A binder for this site on ferroxidase from Neoptera, a group of winged insects, must cover a surface made mostly of strands and loops, where nonpolar side chains lie among hydroxyls, amides and positive charges. The chemical problem is to shield the greasy parts from water without stranding a polar group with no partner.

The target sequence is: MTVLFKFGFRTIDKLTFNNLCAETLDSLSEYFEELIESTPHLKNADVTYSDGVLTVYFGQKYGTYVINRQTPNLQIWLSSPISGPKRYDFLCGTWVYKHDKTTLHSLLDIEIREIANREVDFEEKCSHAKMKV

The starting design, a 92-residue minibinder, is: MTLPERVAAYRRIVRRQADQIGRFMEEKAGKGLTPDESEDVRAELIAIIAEYEALKGGLSYVPESIYAPLRKLSNAELLALLRATLDADANQ

Co-folded model of the target and the binder:
């Protein structure tokens, strides 16, 4: 395993990536379930998580989020019905979108708040959700 | 689940993703996708198509022979191929 912080990037090995990714997807799945159960107009939403693919269906109106492990790239990929596909790297303790440096969890906080019509906090409730300084 | 059940379940997810990517591309049609957006869309479409084809074949991995022809296609061609594939499979 090689750490490349001196060159501006950190490369993690596949075993470490798989563990971080699994912890991330597990915590996302748990929070989505909790949110749906506590939000009456989302009672028909559906969360499935299997084989590194987390799918959250919010109905025809709001669409489907797919968040999945992409081991060959050491990334988590997001397919958002609002903002389209994005690919996230594990940097500084969290999942970062390289083009604007926003995080996966910050994007979900913004978008899911609109769908749920309430405050949500993926950054506080989920694993590996905050950038370490 | 059996392979046919897994394929059917995955097809439903992929159909929703294809529709959402299509809408995303249409919303951007005036200026086109930025290079960053285009690369993200491209990576997603190639992975969706390749993983779906591998799953239908019962493969646990995606061989380069599936990826290689997809890399020659534009985003519009990839989306059209994905939609045509899904439509053909739904008629079986």
């Amino acid at each position: 395993m090689t750490v490349l912080f001196k060159f501006g990037f950190r490369t993690i090995d596949k075993l470490t990536f798989n563990n971080l990714c699994a912890e991330t997807l597990d915590s996302l799945s748990e929070y989505f379930e909790e949110l749906i159960e506590s939000t009456p107009h989302l009672k028909n939403a559906d969360v499935t998580y299997s084989d590194g693919v987390l799918t959250v269906y919010f109905g025809q109106k709001y669409g489907t989020y797919v968040i999945n492990r992409q081991t060959p790239n050491l990334q988590i990929w997001l397919s958002s019905p609002i903002s389209g596909p994005k690919r996230y790297d594990f940097l500084c303790g969290t999942w970062v979108y390289k083009h604007d440096k926003t995080t996966l969890h910050s994007l979900l906080d913004i978008e899911i708040r609109e769908i749920a019509n309430r405050e949500v906090d993926f950054e506080e409730k989920c694993s590996h959700a905050k950038m370490k300084v | 689940m059996t392979l046919p059940e897994r394929v059917a379940a995955y097809r439903r997810i992929v159909r929703r993703q294809a529709d959402q990517i299509g809408r995303f591309m249409e919303e951007k049609a005036g200026k086109g996708l930025t290079p960053d957006e285009s690369e993200d869309v491209r990576a997603e479409l190639i992975a969706i198509i390749a993983e779906y084809e591998a799953l239908k074949g019962g493969l646990s991995y995606v061989p380069e022979s599936i990826y290689a022809p997809l890399r020659k296609l534009s985003n519009a061609e990839l989306l059209a191929l994905l939609r045509a594939t899904l439509d053909a499979d739904a008629n079986q």

All structures and outcomes here are computed, and none is measured in an experiment. The binder meets the target with helices 1 and 2. Each design is compared with the current lead, which is initially the starting sequence.

## Design 1: Q20→I

Would you keep Q20→I or drop it? Keep it; predicted binding improves.

On binder helix 1, Q20 hydrogen-bonds to the backbone of target T64 and rests against P81. Isoleucine gives up that bond and settles against target S79. Elsewhere, binder I13, R16 and E44 gain contacts with target V53, T55 and W77, respectively, suggesting that a compact nonpolar side chain seats the binder better. This becomes the current lead.

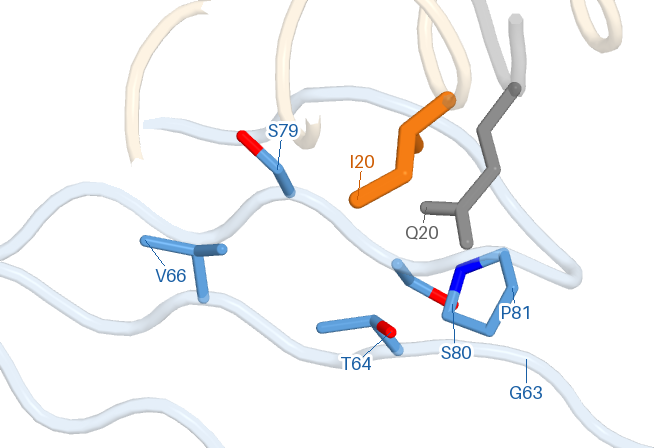
Q20→I near target T64, S79 and P81, with the old side chain gray, the new one orange and target residues blue. The close-ups each come from a single predicted structure, whose polar contacts are dashed; the text follows the consensus of the predictions, so the two can differ.

## Design 2: V14→A

What is V14→A likely to do to binding? It is predicted to enhance it.

Neither valine nor alanine at this helix 1 position touches the target steadily, so the contacts do not explain the gain. Alanine's greater preference for helices may contribute. The substitution is carried forward with Q20→I.

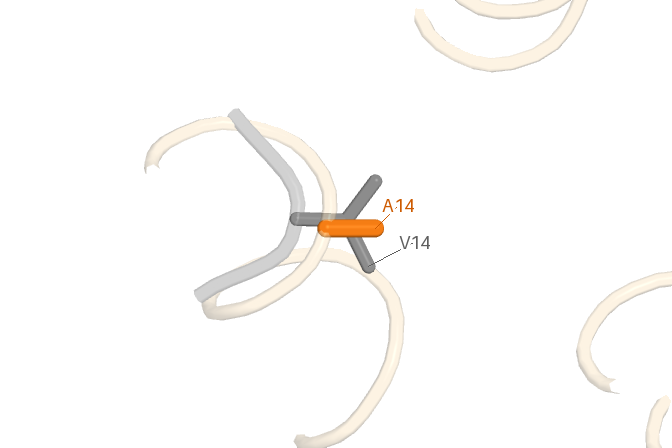
V14→A, with no target residue close enough to be drawn.

## Design 3: E44→F

If we swap in E44→F, does the binder hold the target any differently? Yes, it is predicted to hold on better.

On helix 2, E44 lies against target W77 and P85 and hydrogen-bonds to S79. Phenylalanine loses the bond but keeps both packing partners and also reaches L78, K86 and R87. Among other adjustments, binder Q17 takes over hydrogen bonding to target S79. An aromatic ring probably covers this patch better than a carboxylate, which is costly to remove from water. The current lead now carries Q20→I + V14→A + E44→F.

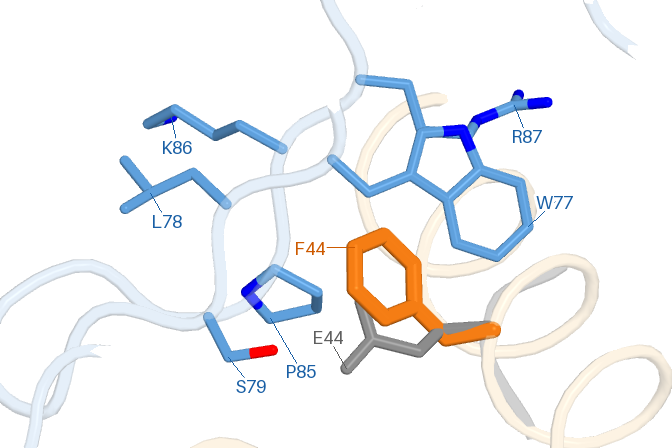
E44→F among target W77, L78, S79, P85, K86 and R87.

## Design 4: F24→W

Is binding lost with F24→W? No, it is predicted to be preserved.

Either ring at this helix 1 position lies on the target's S83, G84 and P85. Contacts shift around binder R16, I20 and A43, but the larger ring finds no new partner, so phenylalanine seems big enough. The current lead keeps F24.

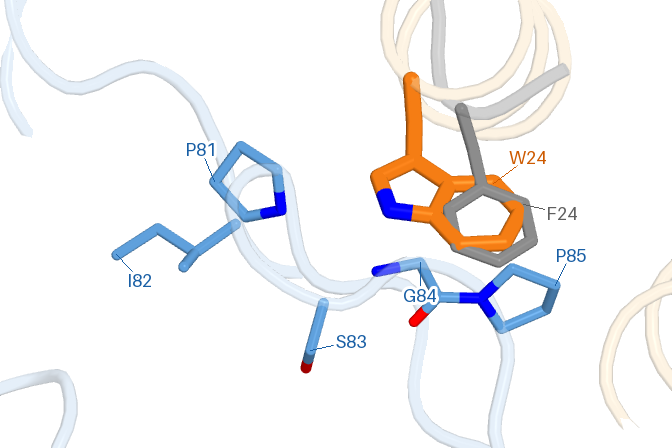
F24→W beside target S83, G84 and P85.

## Design 5: E39→I

Does E39→I gain or lose affinity against the current lead? Neither; computed affinity is conserved.

E39, on helix 2, forms salt bridges with target R87 and K98, whereas isoleucine only grazes R87. The bridges may be worth little because water competes well for exposed charges. The substitution is not carried forward.

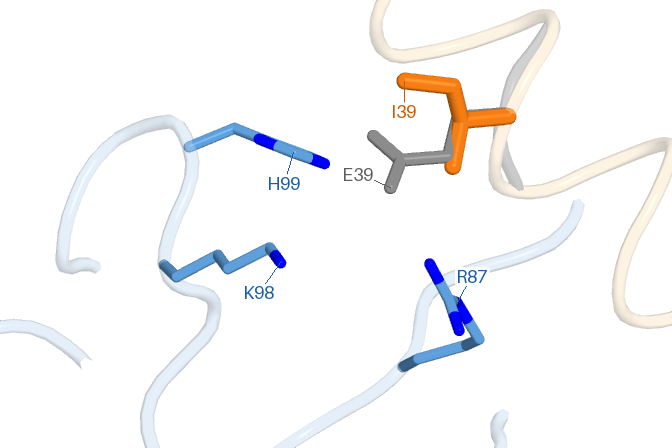
E39→I near target R87, K98 and H99.

## Design 6: D36→G

Does the D36→G design bind more tightly or more loosely? Neither; it is expected to bind about as well.

D36, on helix 2, touches and hydrogen-bonds to H99 in a target loop. Glycine hardly reaches H99, and the salt bridge from binder E39 to target R87 also goes. These polar contacts appear dispensable, though the current lead stays as it is.

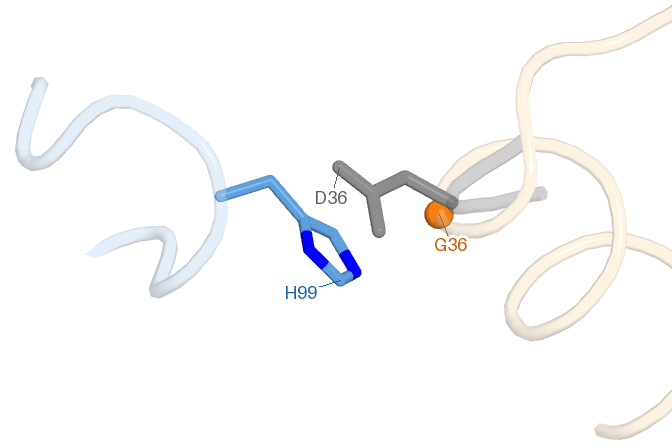
D36→G beside target H99.

## Design 7: Q17→K

Is Q17→K one to keep or to drop? Either would do; predicted binding stays about level.

Q17, on helix 1, rests on target V66 and hydrogen-bonds to S79. Lysine bonds to target N68 instead, while binder R16 moves from target T64 to T55 and binder I20 leaves P81. One polar anchor plausibly compensates for another. Q17 stays.

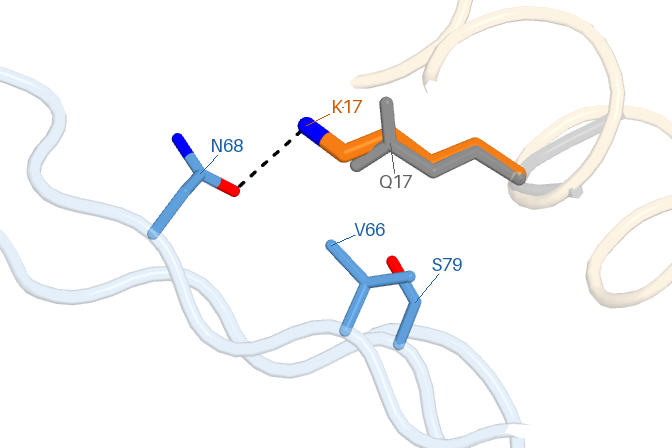
Q17→K with target V66, N68 and S79.

## Design 8: A43→L

What should A43→L do to binding? Likely nothing, according to the prediction.

A43, on helix 2, sits against target W77 and R87. Leucine keeps only R87, and binder E39 loses its salt bridge to target K98. The added bulk reaches no new target residue, and the current lead retains alanine.

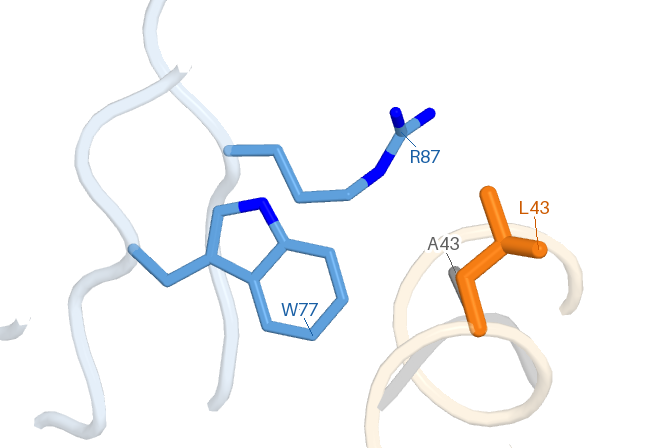
A43→L beside target W77 and R87.

## Design 9: E39→Q

Does E39→Q change the binder's hold on the target? Not really; the modelled hold is much as before.

Glutamine has roughly glutamate's shape without its charge. It gives up the salt bridges to target R87 and K98 and merely brushes R87 and H99. This supports the inference that the charge adds little here. E39 remains.

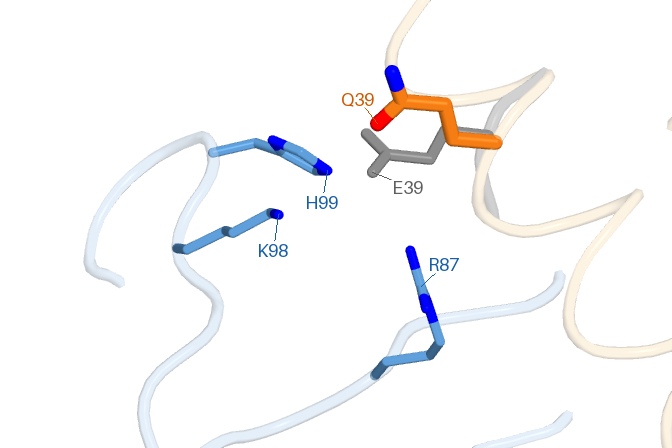
E39→Q near target R87, K98 and H99.

## Design 10: D40→Q

Does D40→Q cost any binding? No, predicted binding is maintained.

D40, on helix 2, forms a salt bridge with target R87 and both touches and hydrogen-bonds to Y97. The longer, neutral glutamine hydrogen-bonds to R87, including its backbone, and lies against P85, K86 and Y97. Binder R16, I20 and A43 lose some packing, which may offset the new contacts. The current lead is unchanged.

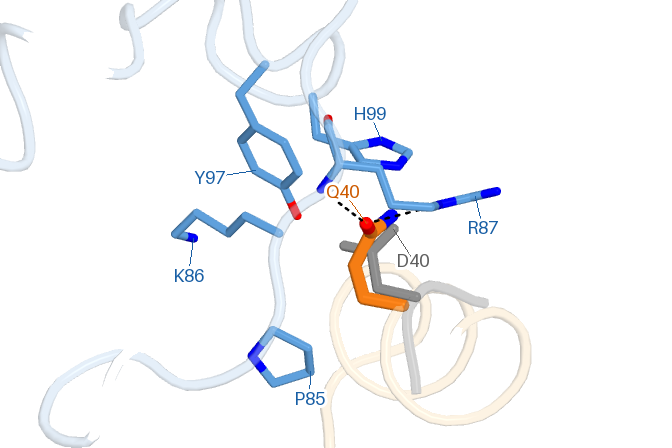
D40→Q among target P85, K86, R87 and Y97.

## Design 11: I20→V

Is affinity gained or lost with I20→V? Neither; predicted affinity holds steady.

In the current lead, I20 contacts target S79 and P81. Valine, a carbon smaller, keeps S79 and exchanges P81 for S80 and G84. Either branched nonpolar side chain seems to suit this junction of strand and loop. I20 is retained.

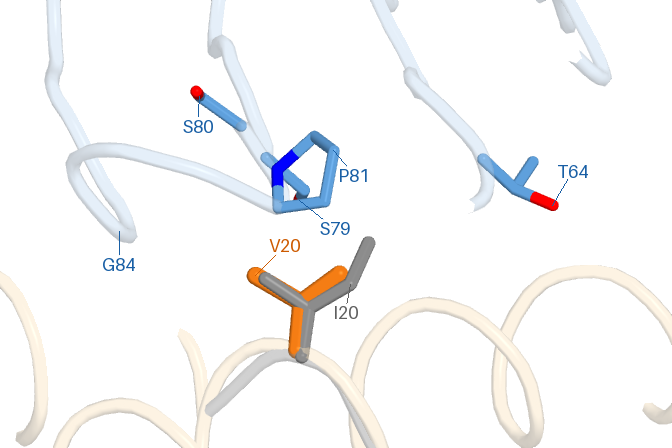
I20→V near target S79, S80, P81 and G84.

## Design 12: D36→S

Is binding tighter or looser with D36→S? Neither; it is computed to be about the same.

Serine still touches target H99 but lacks aspartate's hydrogen bond to it. As with glycine, removing the bond and the charge seems to cost little. The substitution is left behind.

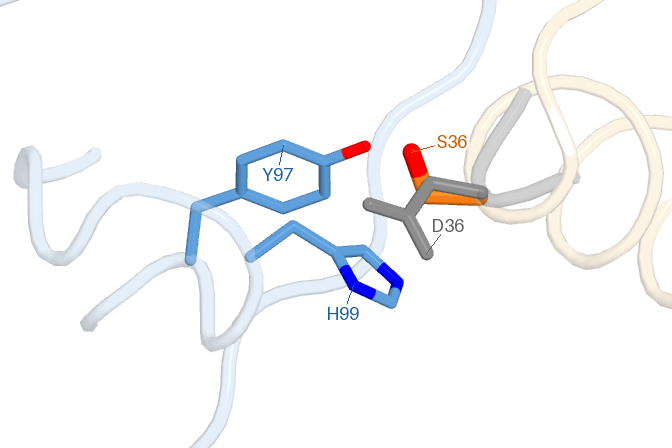
D36→S near target Y97 and H99.

## Design 13: D36→F

Would you keep D36→F or drop it? Either way, predicted binding is about the same.

Phenylalanine leans on target H99 without aspartate's hydrogen bond, and binder E39 loses its bridge to target K98. Tiny, polar and aromatic residues all fare alike at position 36, which suggests a tolerant edge of the interface. D36 stays.

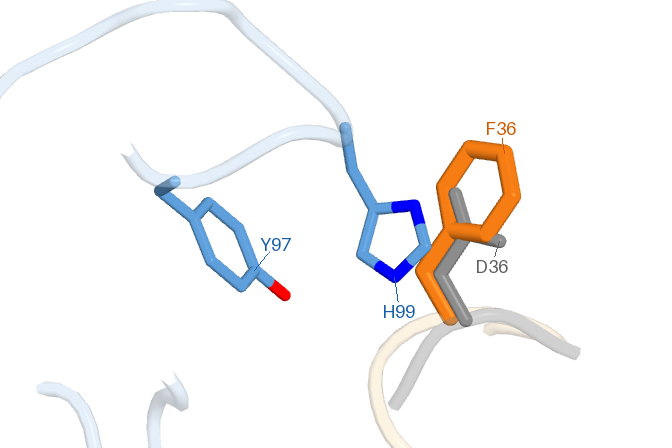
D36→F near target Y97 and H99.

## Design 14: I13→M

What is the likely effect of I13→M on binding? Essentially none is predicted.

I13, on helix 1, contacts target V53, and the longer methionine also reaches N68. Binder R16 moves from target T64 to T55 and V66, and binder Q17 gains a hydrogen bond to N68, but packing on target P81 by I20 and on W77 by A43 disappears. The changes may cancel, and I13 is kept.

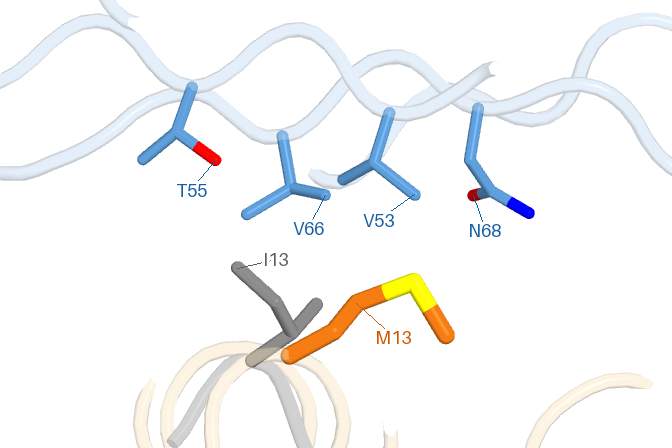
I13→M with target V53, T55, V66 and N68.

## Design 15: E39→W

With E39→W swapped in, does the binder hold on any differently? Not really; its predicted grip is similar.

Tryptophan forfeits the salt bridges to target R87 and K98 and, despite its size, only skims R87. A large ring apparently finds no surface to cover from this position. The current lead stands.

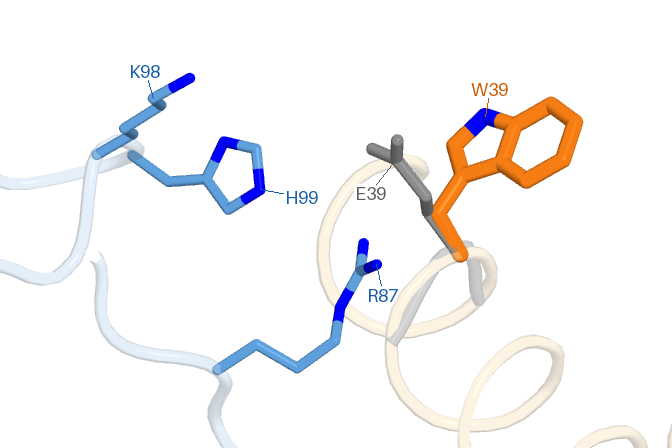
E39→W near target R87, K98 and H99.

## Design 16: F24→H

Is binding lost with F24→H? No, modelled binding is preserved.

Histidine loses phenylalanine's contact with target S83 but stays on G84 and P85. Glycine and proline offer a shallow surface that flat rings of differing size and polarity can plausibly cover. F24 remains.

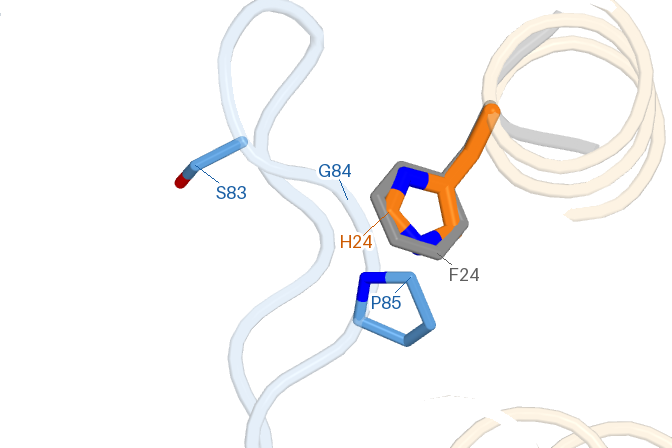
F24→H beside target S83, G84 and P85.

## Design 17: F44→G

Does F44→G gain or lose affinity against the current lead? It loses predicted affinity.

F44 spans target W77, L78, P85, K86 and R87, whereas glycine makes only glancing contact with W77. Helix 1 contacts also rearrange, with binder Q17 switching its hydrogen bond from target S79 to N68. Losing the ring's packing is the likely cause, consistent with phenylalanine also outranking glutamate, although glycine may destabilize helix 2 as well. F44 is kept.

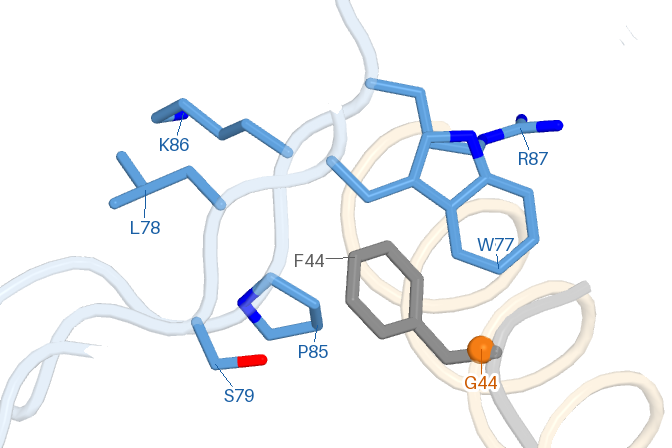
F44→G among target W77, L78, P85, K86 and R87.

## What the predictions favor

The best of the series is design 3, carrying Q20→I + V14→A + E44→F. It ranks far above the starting design, and its interface is predicted with confidence.

Its sequence is: MTLPERVAAYRRIARRQADIIGRFMEEKAGKGLTPDESEDVRAFLIAIIAEYEALKGGLSYVPESIYAPLRKLSNAELLALLRATLDADANQ

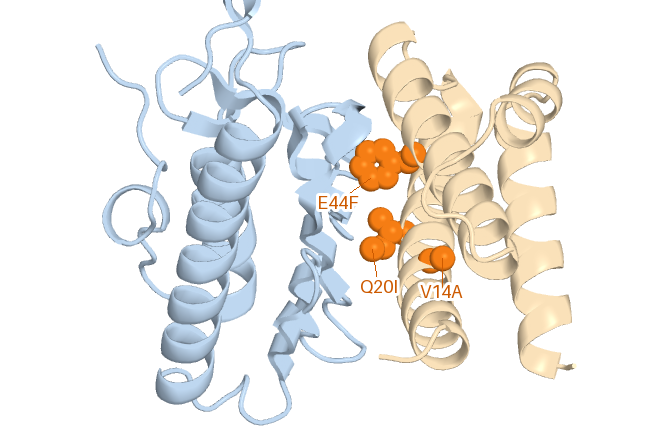
The whole final complex, with the target pale blue, the binder pale orange and side chains that differ from the start as orange spheres.

The predictions favor nonpolar packing along the target's stretch from W77 to R87. The clearest preferences are an aromatic ring, phenylalanine, at binder position 44 and a branched nonpolar side chain, isoleucine or valine, at 20. Alanine is preferred to valine at 14, without any steady target contact. Position 24 covers target G84 and P85 about equally well with phenylalanine, tryptophan or histidine, though only rings are tested there.

Binder positions 17 and 40 accept another polar side chain that still forms hydrogen bonds, while 36 and 39 tolerate widely different chemistry. Binder V41, A47 and E51 also touch the target but are never varied, so their importance is unknown. The larger side chains tried at 24, 36, 39 and 43 bring no predicted gain, and neither does methionine at 13. The choices to avoid, by these predictions, are glutamine at 20 and either glutamate or glycine at 44.